The target is a DUF433 domain-containing protein from Nitrobacteraceae: MSDLLTRITIDPDVLHGRPCIRGLRISVADILGQLSAGASRDDILRDYPYLENADIDAALAFAAKQADHPVIAA

The starting minibinder is: SISAEKVPDDIRFLLRRFQGRSLARQRLALRQLARRYDDDAEVEVEEDGDRIRRVRFRAGSATLTVEVEPLDDGGVRLTHRFRQ

Here is the predicted structure of the unmutated complex.
Amino acid sequence: MSDLLTRITIDPDVLHGRPCIRGLRISVADILGQLSAGASRDDILRDYPYLENADIDAALAFAAKQADHPVIAA
Amino acid sequence: SISAEKVPDDIRFLLRRFQGRSLARQRLALRQLARRYDDDAEVEVEEDGDRIRRVRFRAGSATLTVEVEPLDDGGVRLTHRFRQ
Repeated sequence: MSDLLTRITIDPDVLHGRPCIRGLRISVADILGQLSAGASRDDILRDYPYLENADIDAALAFAAKQADHPVIAA
Repeated sequence: SISAEKVPDDIRFLLRRFQGRSLARQRLALRQLARRYDDDAEVEVEEDGDRIRRVRFRAGSATLTVEVEPLDDGGVRLTHRFRQ
């Protein structure tokens, strides 16, 4: 059981309802984008000092849960 | 909303913090920053080799353009224009 996902907030008035971290205007996609561009965890924490390790863990857990569904392109 | 007073300082701080990071990482960080002011903000980045030369934030009728000039000591000089 992970309390990590409680860090993920979805609010239609924040970034058009994109999943974000603790109501901040930084999305799961922002974190994943930095990782995909080669950032380490330590890079992200240094570059976004308001983030915590658990926030990165939460973003990854959320993304893993979302990716665990079949996606069929029409 | 985009502010001619606050946003240039935020961009300067971001570029200093991300100095030496890949351009891909810097572009993503600038997009994230712009969306802190407006969910629909658009960002244009002009590169000169491996460095950012110009950043333009656009939201509604507001446009902020920041020119980034490298200095001999490894730092940068920022100048900006705001139009609305």

Every structure and binding outcome here comes from prediction, not measurement.

Binder loop residue Asp39 hydrogen-bonds to the target's Leu15 backbone, touches its His16 and salt-bridges its Arg25. Does the D39N mutant hold on any differently from the starting design?

Yes, its predicted hold is far weaker, with no reliable pose. Losing the salt bridge may be costly in this setting. The start remains the template, the best design so far.

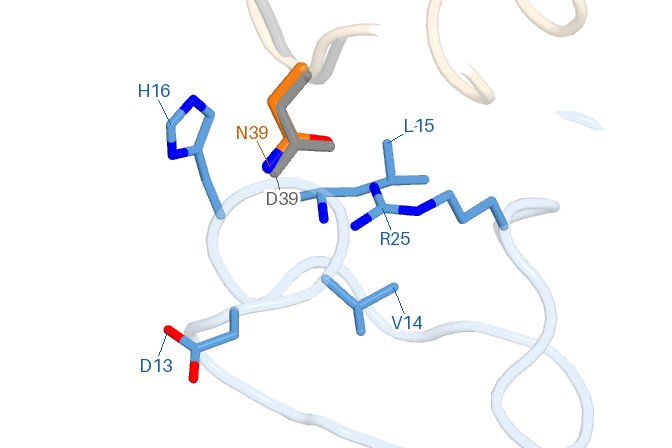
D39N on the earlier pose, with the old side chain gray, the new one orange, and target residues including Leu15, His16 and Arg25 blue. Each close-up shows one of several predicted models, with close polar atoms joined by dashes; the discussion ignores those that don't recur across predictions.

Binder Ala24 grazes target Ala37, binder Ala29 grazes target Gln34 and Tyr48, and binder Gln32 contacts target Arg25, Ile26 and Asp30. Is binding diminished by A24V, A29R and Q32E together with D39L?

Yes, predicted binding falls sharply, and no dependable pose emerges. Leucine cannot form Asp39's salt bridge, but no single mutation can be blamed.

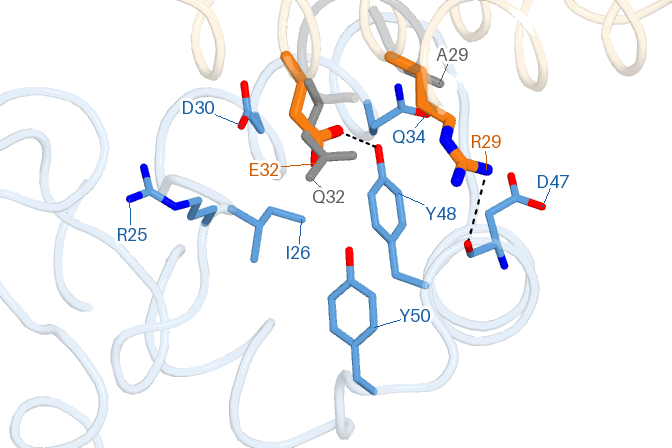
Q32E and A29R near target Asp30, Gln34 and Tyr48.

Would D39Q, replacing the aspartate paired with target Arg25, outcompete the template?

No, it is predicted to lose badly, and its placement is uncertain. A longer, neutral side chain may fit this spot poorly.

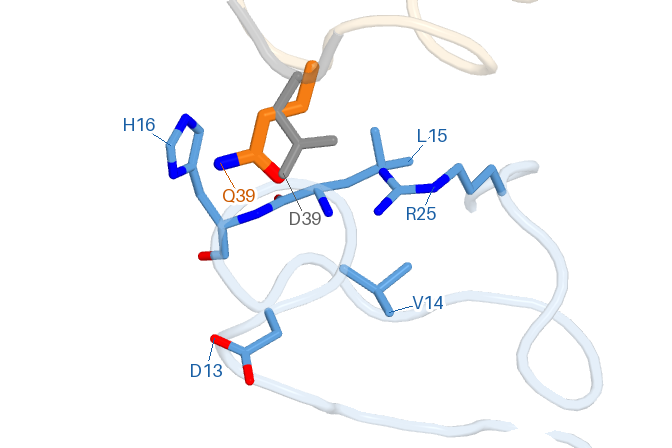
D39Q on the earlier pose, beside target Leu15, His16 and Arg25.

Phe18, in the binder's first helix, rests against target Asp47 and Tyr48. Does F18Y change the hold?

Yes, the modelled hold weakens. Tyrosine keeps the Asp47 contact but loses Tyr48, while binder Arg17 leaves target Pro49. The added hydroxyl may shift the helix, outweighing a new salt bridge from binder Arg25 to target Asp43.

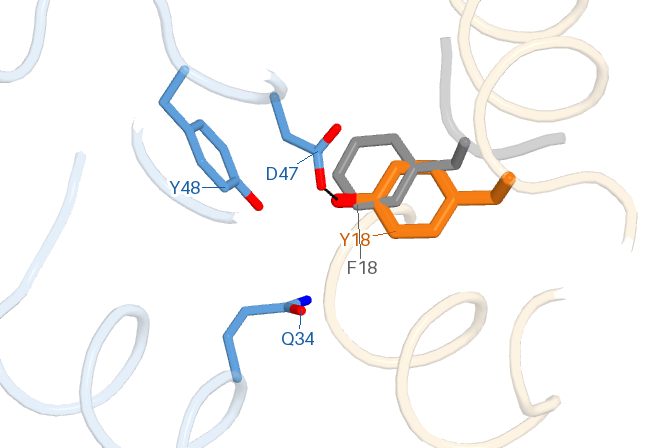
F18Y beside target Asp47 and Tyr48.

Binder Arg17 lies against target Asp47 and Pro49. Is binding diminished in the R17M mutant?

No, predicted binding is enhanced, and this becomes the template. Methionine touches Asp47. Binder Phe18 loses its contacts, but binder Phe13 reaches target Tyr48, and binder Arg16 and Arg35 hydrogen-bond to target Asp47 and Arg25, respectively. The gain may come from this resettling.

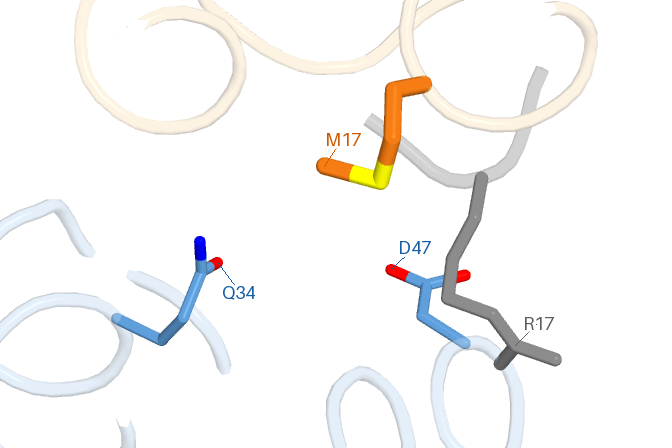
R17M near target Gln34 and Asp47, with the old binder laid onto the new pose.

Binder Phe13 touches target Tyr48, binder Gln32 bonds to the target's Arg25 backbone, and binder Arg36 brushes target Arg25 and Tyr50. Would F13Q, Q32T and R36H outcompete the template?

No, the mutant is expected to lose. Binder Thr32 bonds to target Asp30 and binder His36 touches target Arg25, but position 13 disengages and two hydrogen bonds to that arginine vanish. These losses probably outweigh the gains.

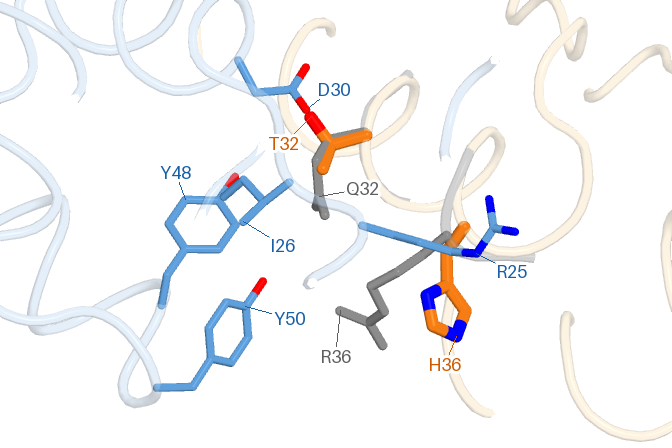
Q32T and R36H near target Arg25, Ile26 and Asp30.

Binder Gln32, Arg35 and Asp39 all engage target Arg25, and the latter two also touch target Leu15. Do Q32R, R35Y and D39E alter the hold?

Yes, the computed hold is much poorer, without a trustworthy pose. Three bulkier residues may crowd this patch, though their effects cannot be separated.

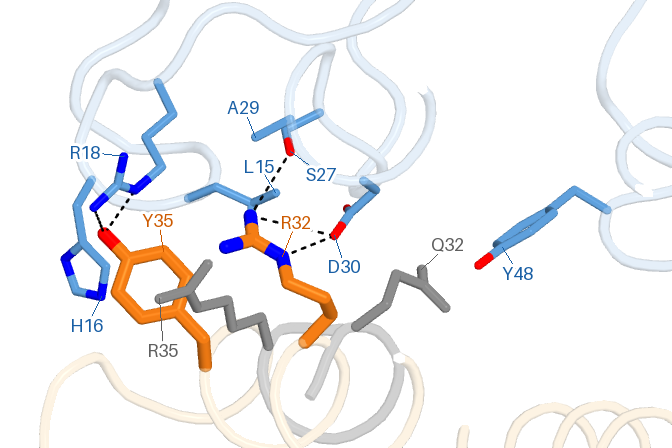
Q32R and R35Y near target Leu15, Arg18 and Asp30.

Binder Gln32 sits against target Ile26 and Asp30. Does Q32E alone diminish binding?

Yes, predicted binding drops steeply, leaving no clear pose. Glutamate may be repelled by Asp30, and it cannot donate glutamine's hydrogen bond to the target backbone.

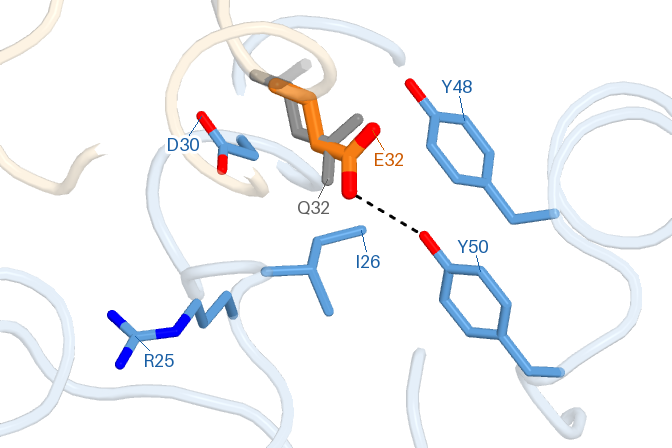
Q32E beside target Arg25, Ile26 and Asp30.

Ala24, in the binder's second helix, only skims target Ala37. Would A24R outcompete the template?

No, it is predicted to fall far behind. With no reliable pose, the contacts do not explain why.

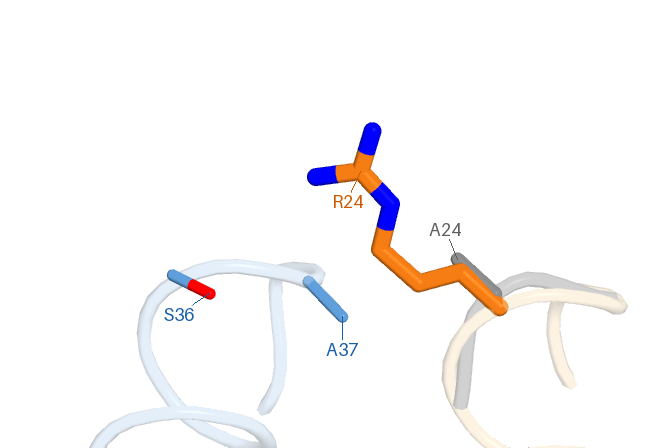
A24R beside target Ser36 and Ala37.

Binder Asp39 now bonds to the backbones of target Leu15 and His16 while pairing with target Arg25. Does D39N change the hold on this Met17 template?

Not really; the predicted hold is about the same, and the template stays. Asparagine keeps the Leu15 bond and trades the salt bridge for a hydrogen bond, while binder Arg36 gains a backbone bond to target Arg25. The charge appears dispensable here, although the same mutation hurt the starting design.

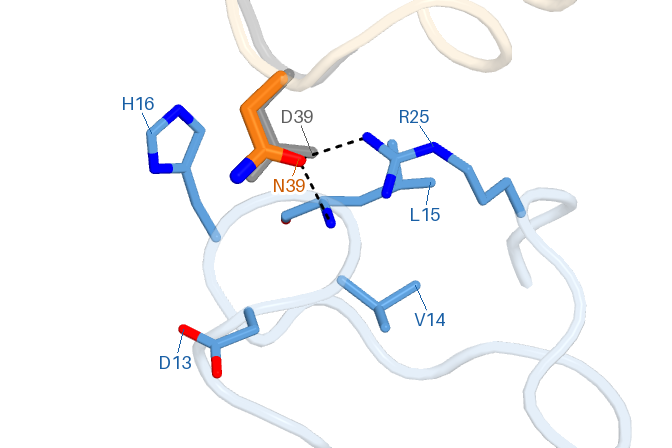
D39N beside target Leu15, His16 and Arg25.

Is binding diminished by Q32H, which replaces the glutamine bonded to the target's Arg25 backbone?

Yes, modelled binding is greatly diminished, and the pose is unresolved. The rigid ring may be hard to accommodate among this template's side chains.

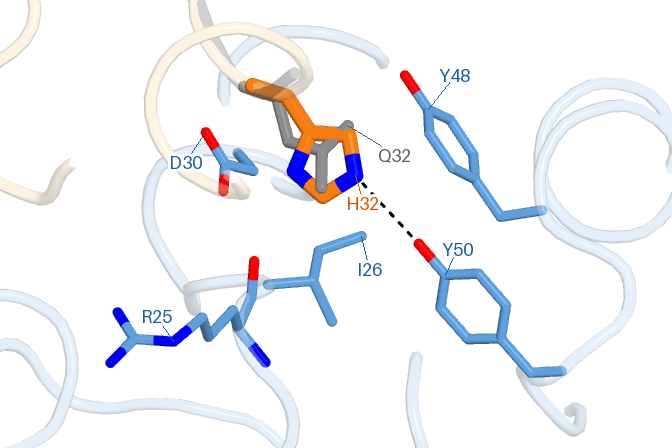
Q32H near target Ile26, Tyr48 and Tyr50.

Binder Leu28 covers target Gly33, binder Ala29 skims target Gln34 and Tyr48, and binder Arg36 and Asp38 graze target Arg25. Would L28Y, A29I, R36Q and D38T outcompete the template?

No, they are predicted to lose by a wide margin. Binder Tyr28 reaches target Ala37, binder Gln36 bonds to the target's Arg25 backbone, and binder Arg31 pairs with target Asp30. However, the binder's Phe13, Arg16 and Arg25 each lose a contact, suggesting that added bulk displaces neighbours.

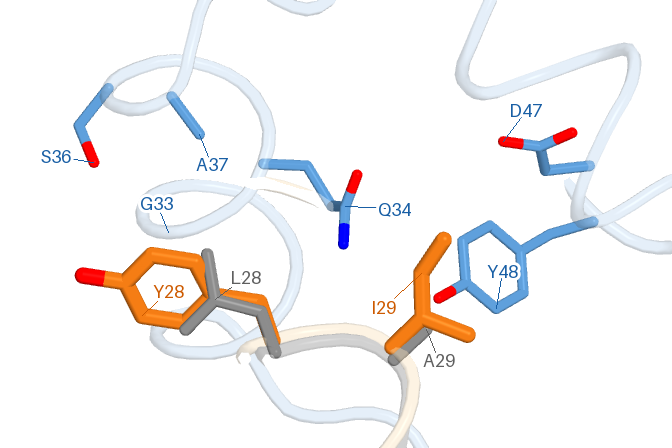
L28Y and A29I near target Gly33, Gln34 and Ala37.

Binder loop residue Arg21 salt-bridges target Asp47 but lies near the like-charged target Arg46. Does R21Y change the hold?

Yes, the expected hold is far weaker, with no convincing pose. The salt bridge probably matters more than relief from repulsion.

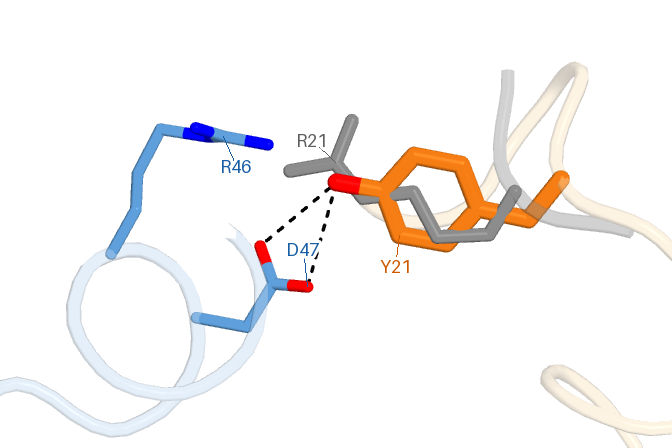
R21Y beside target Arg46 and Asp47.

The binder's Leu28, Ala29, Arg35 and Asp40 lie by the target's Gly33, Gln34, Leu15 and His16, respectively. Is binding diminished by L28M, A29Q, R35K and D40Q?

Yes, predicted binding is severely diminished, and the binder cannot be placed reliably. Disturbing several contacts at once may be responsible.

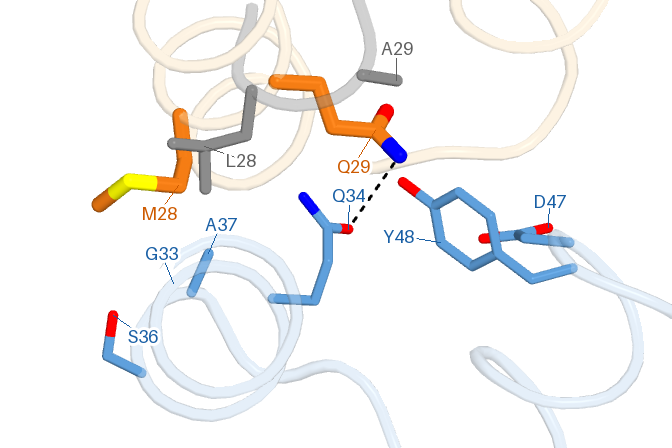
L28M and A29Q near target Gly33, Gln34 and Tyr48.

Binder Ala29 scarcely reaches target Gln34 and Tyr48, while binder Gln32 and Asp39 engage target Arg25. Would A29S, Q32H and D39N outcompete the template?

Yes, the mutant is predicted to win and becomes the template. Binder Ser29 hydrogen-bonds to target Gln34 and Tyr48. Binder His32 keeps the backbone bond, nestles against target Ile26 and Tyr48, and bonds to target Tyr50. Binder Asn39 bonds to target Asp13, Leu15 and Arg25, and binder Arg31 salt-bridges target Asp30. Since Q32H alone hurt and D39N alone was neutral on the same template, the mutations may cooperate, perhaps with serine positioning Tyr48 for the histidine.

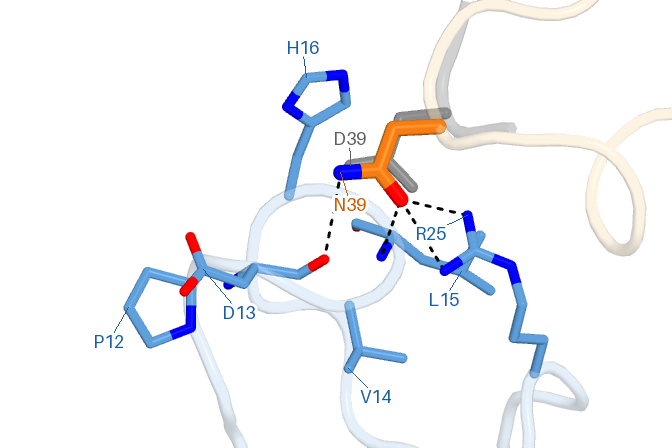
D39N beside target Asp13, Leu15, His16 and Arg25.

Binder Ile2 and Leu15 make no lasting target contact, while binder Ala24 and Arg36 graze target Ala37 and Arg25, respectively. Do I2L, L15A, A24R and R36Q change the hold?

Yes, the predicted hold improves, and all four enter the template. Binder Arg24 lies along target Ser36 and Ala37, hydrogen-bonding to the serine's side chain and backbone. Binder Gln36 bonds to the target's Arg25 backbone as binder His32 releases it, and positions 2 and 15 stay uninvolved. The new bonds plausibly help, but A24R alone fared badly earlier, so context seems important.

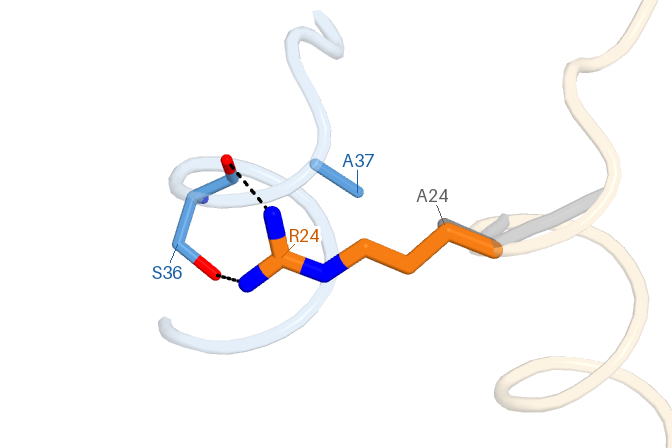
A24R beside target Ser36 and Ala37.

The binder's Arg24, Arg31 and Gln36 bond to the target's Ser36, Asp30 and Arg25, respectively. Is binding diminished by R24M, R31K and Q36M?

Yes, computed binding declines. The methionines merely touch target Ala37 and Arg25, and the lysine finds no steady partner. Packing apparently cannot replace these polar bonds.

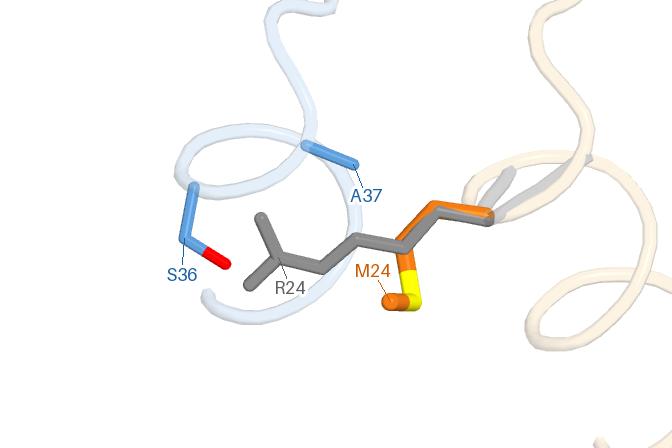
R24M beside target Ser36 and Ala37.

Binder loop residue Asp38 only brushes target Arg25. Would D38Y outcompete the template?

No, it is expected to lose heavily, with no credible pose. So slight a contact does not explain the drop, though the ring might distort the loop.

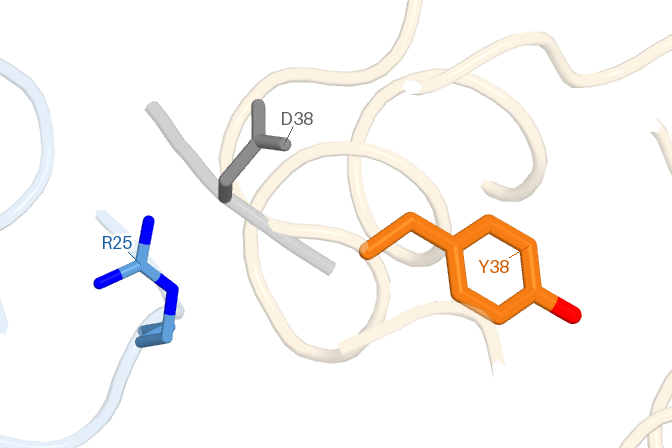
D38Y on the earlier pose, beside target Arg25.

The best design carries I2L, L15A, R17M, A24R, A29S, Q32H, R36Q and D39N, and is predicted to bind far better than the start: SLSAEKVPDDIRFLARMFQGRSLRRQRLSLRHLARQYDNDAEVEVEEDGDRIRRVRFRAGSATLTVEVEPLDDGGVRLTHRFRQ

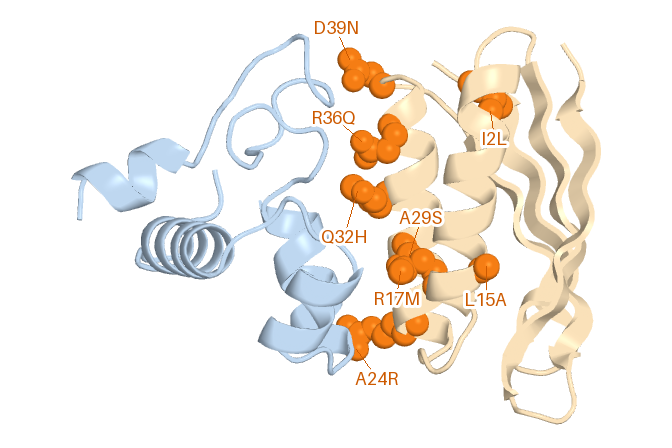
The final complex, with the target pale blue, the binder pale orange and the mutated side chains as orange spheres.

The predictions favor a binder that surrounds target Asp47 and Tyr48, with hydrophobic Phe13 and Met17 for packing, Arg16 for a bond to the backbone, and Arg21 and Arg25 for salt bridges. Along the binder's second helix, they favor Leu28 over target Gly33, Arg31 opposite target Asp30, and hydrogen bonding from Arg24, a small Ser29, His32 and Gln36, which were gains only in combinations. Near target Leu15 and His16, they favor binder Arg35 and short polar side chains at 39 and 40.

They disfavor a negative charge at binder position 32, glutamine at 39, tyrosine at 18, 21 or 38, and, less certainly, bulky residues at 29, which were only tried alongside other mutations.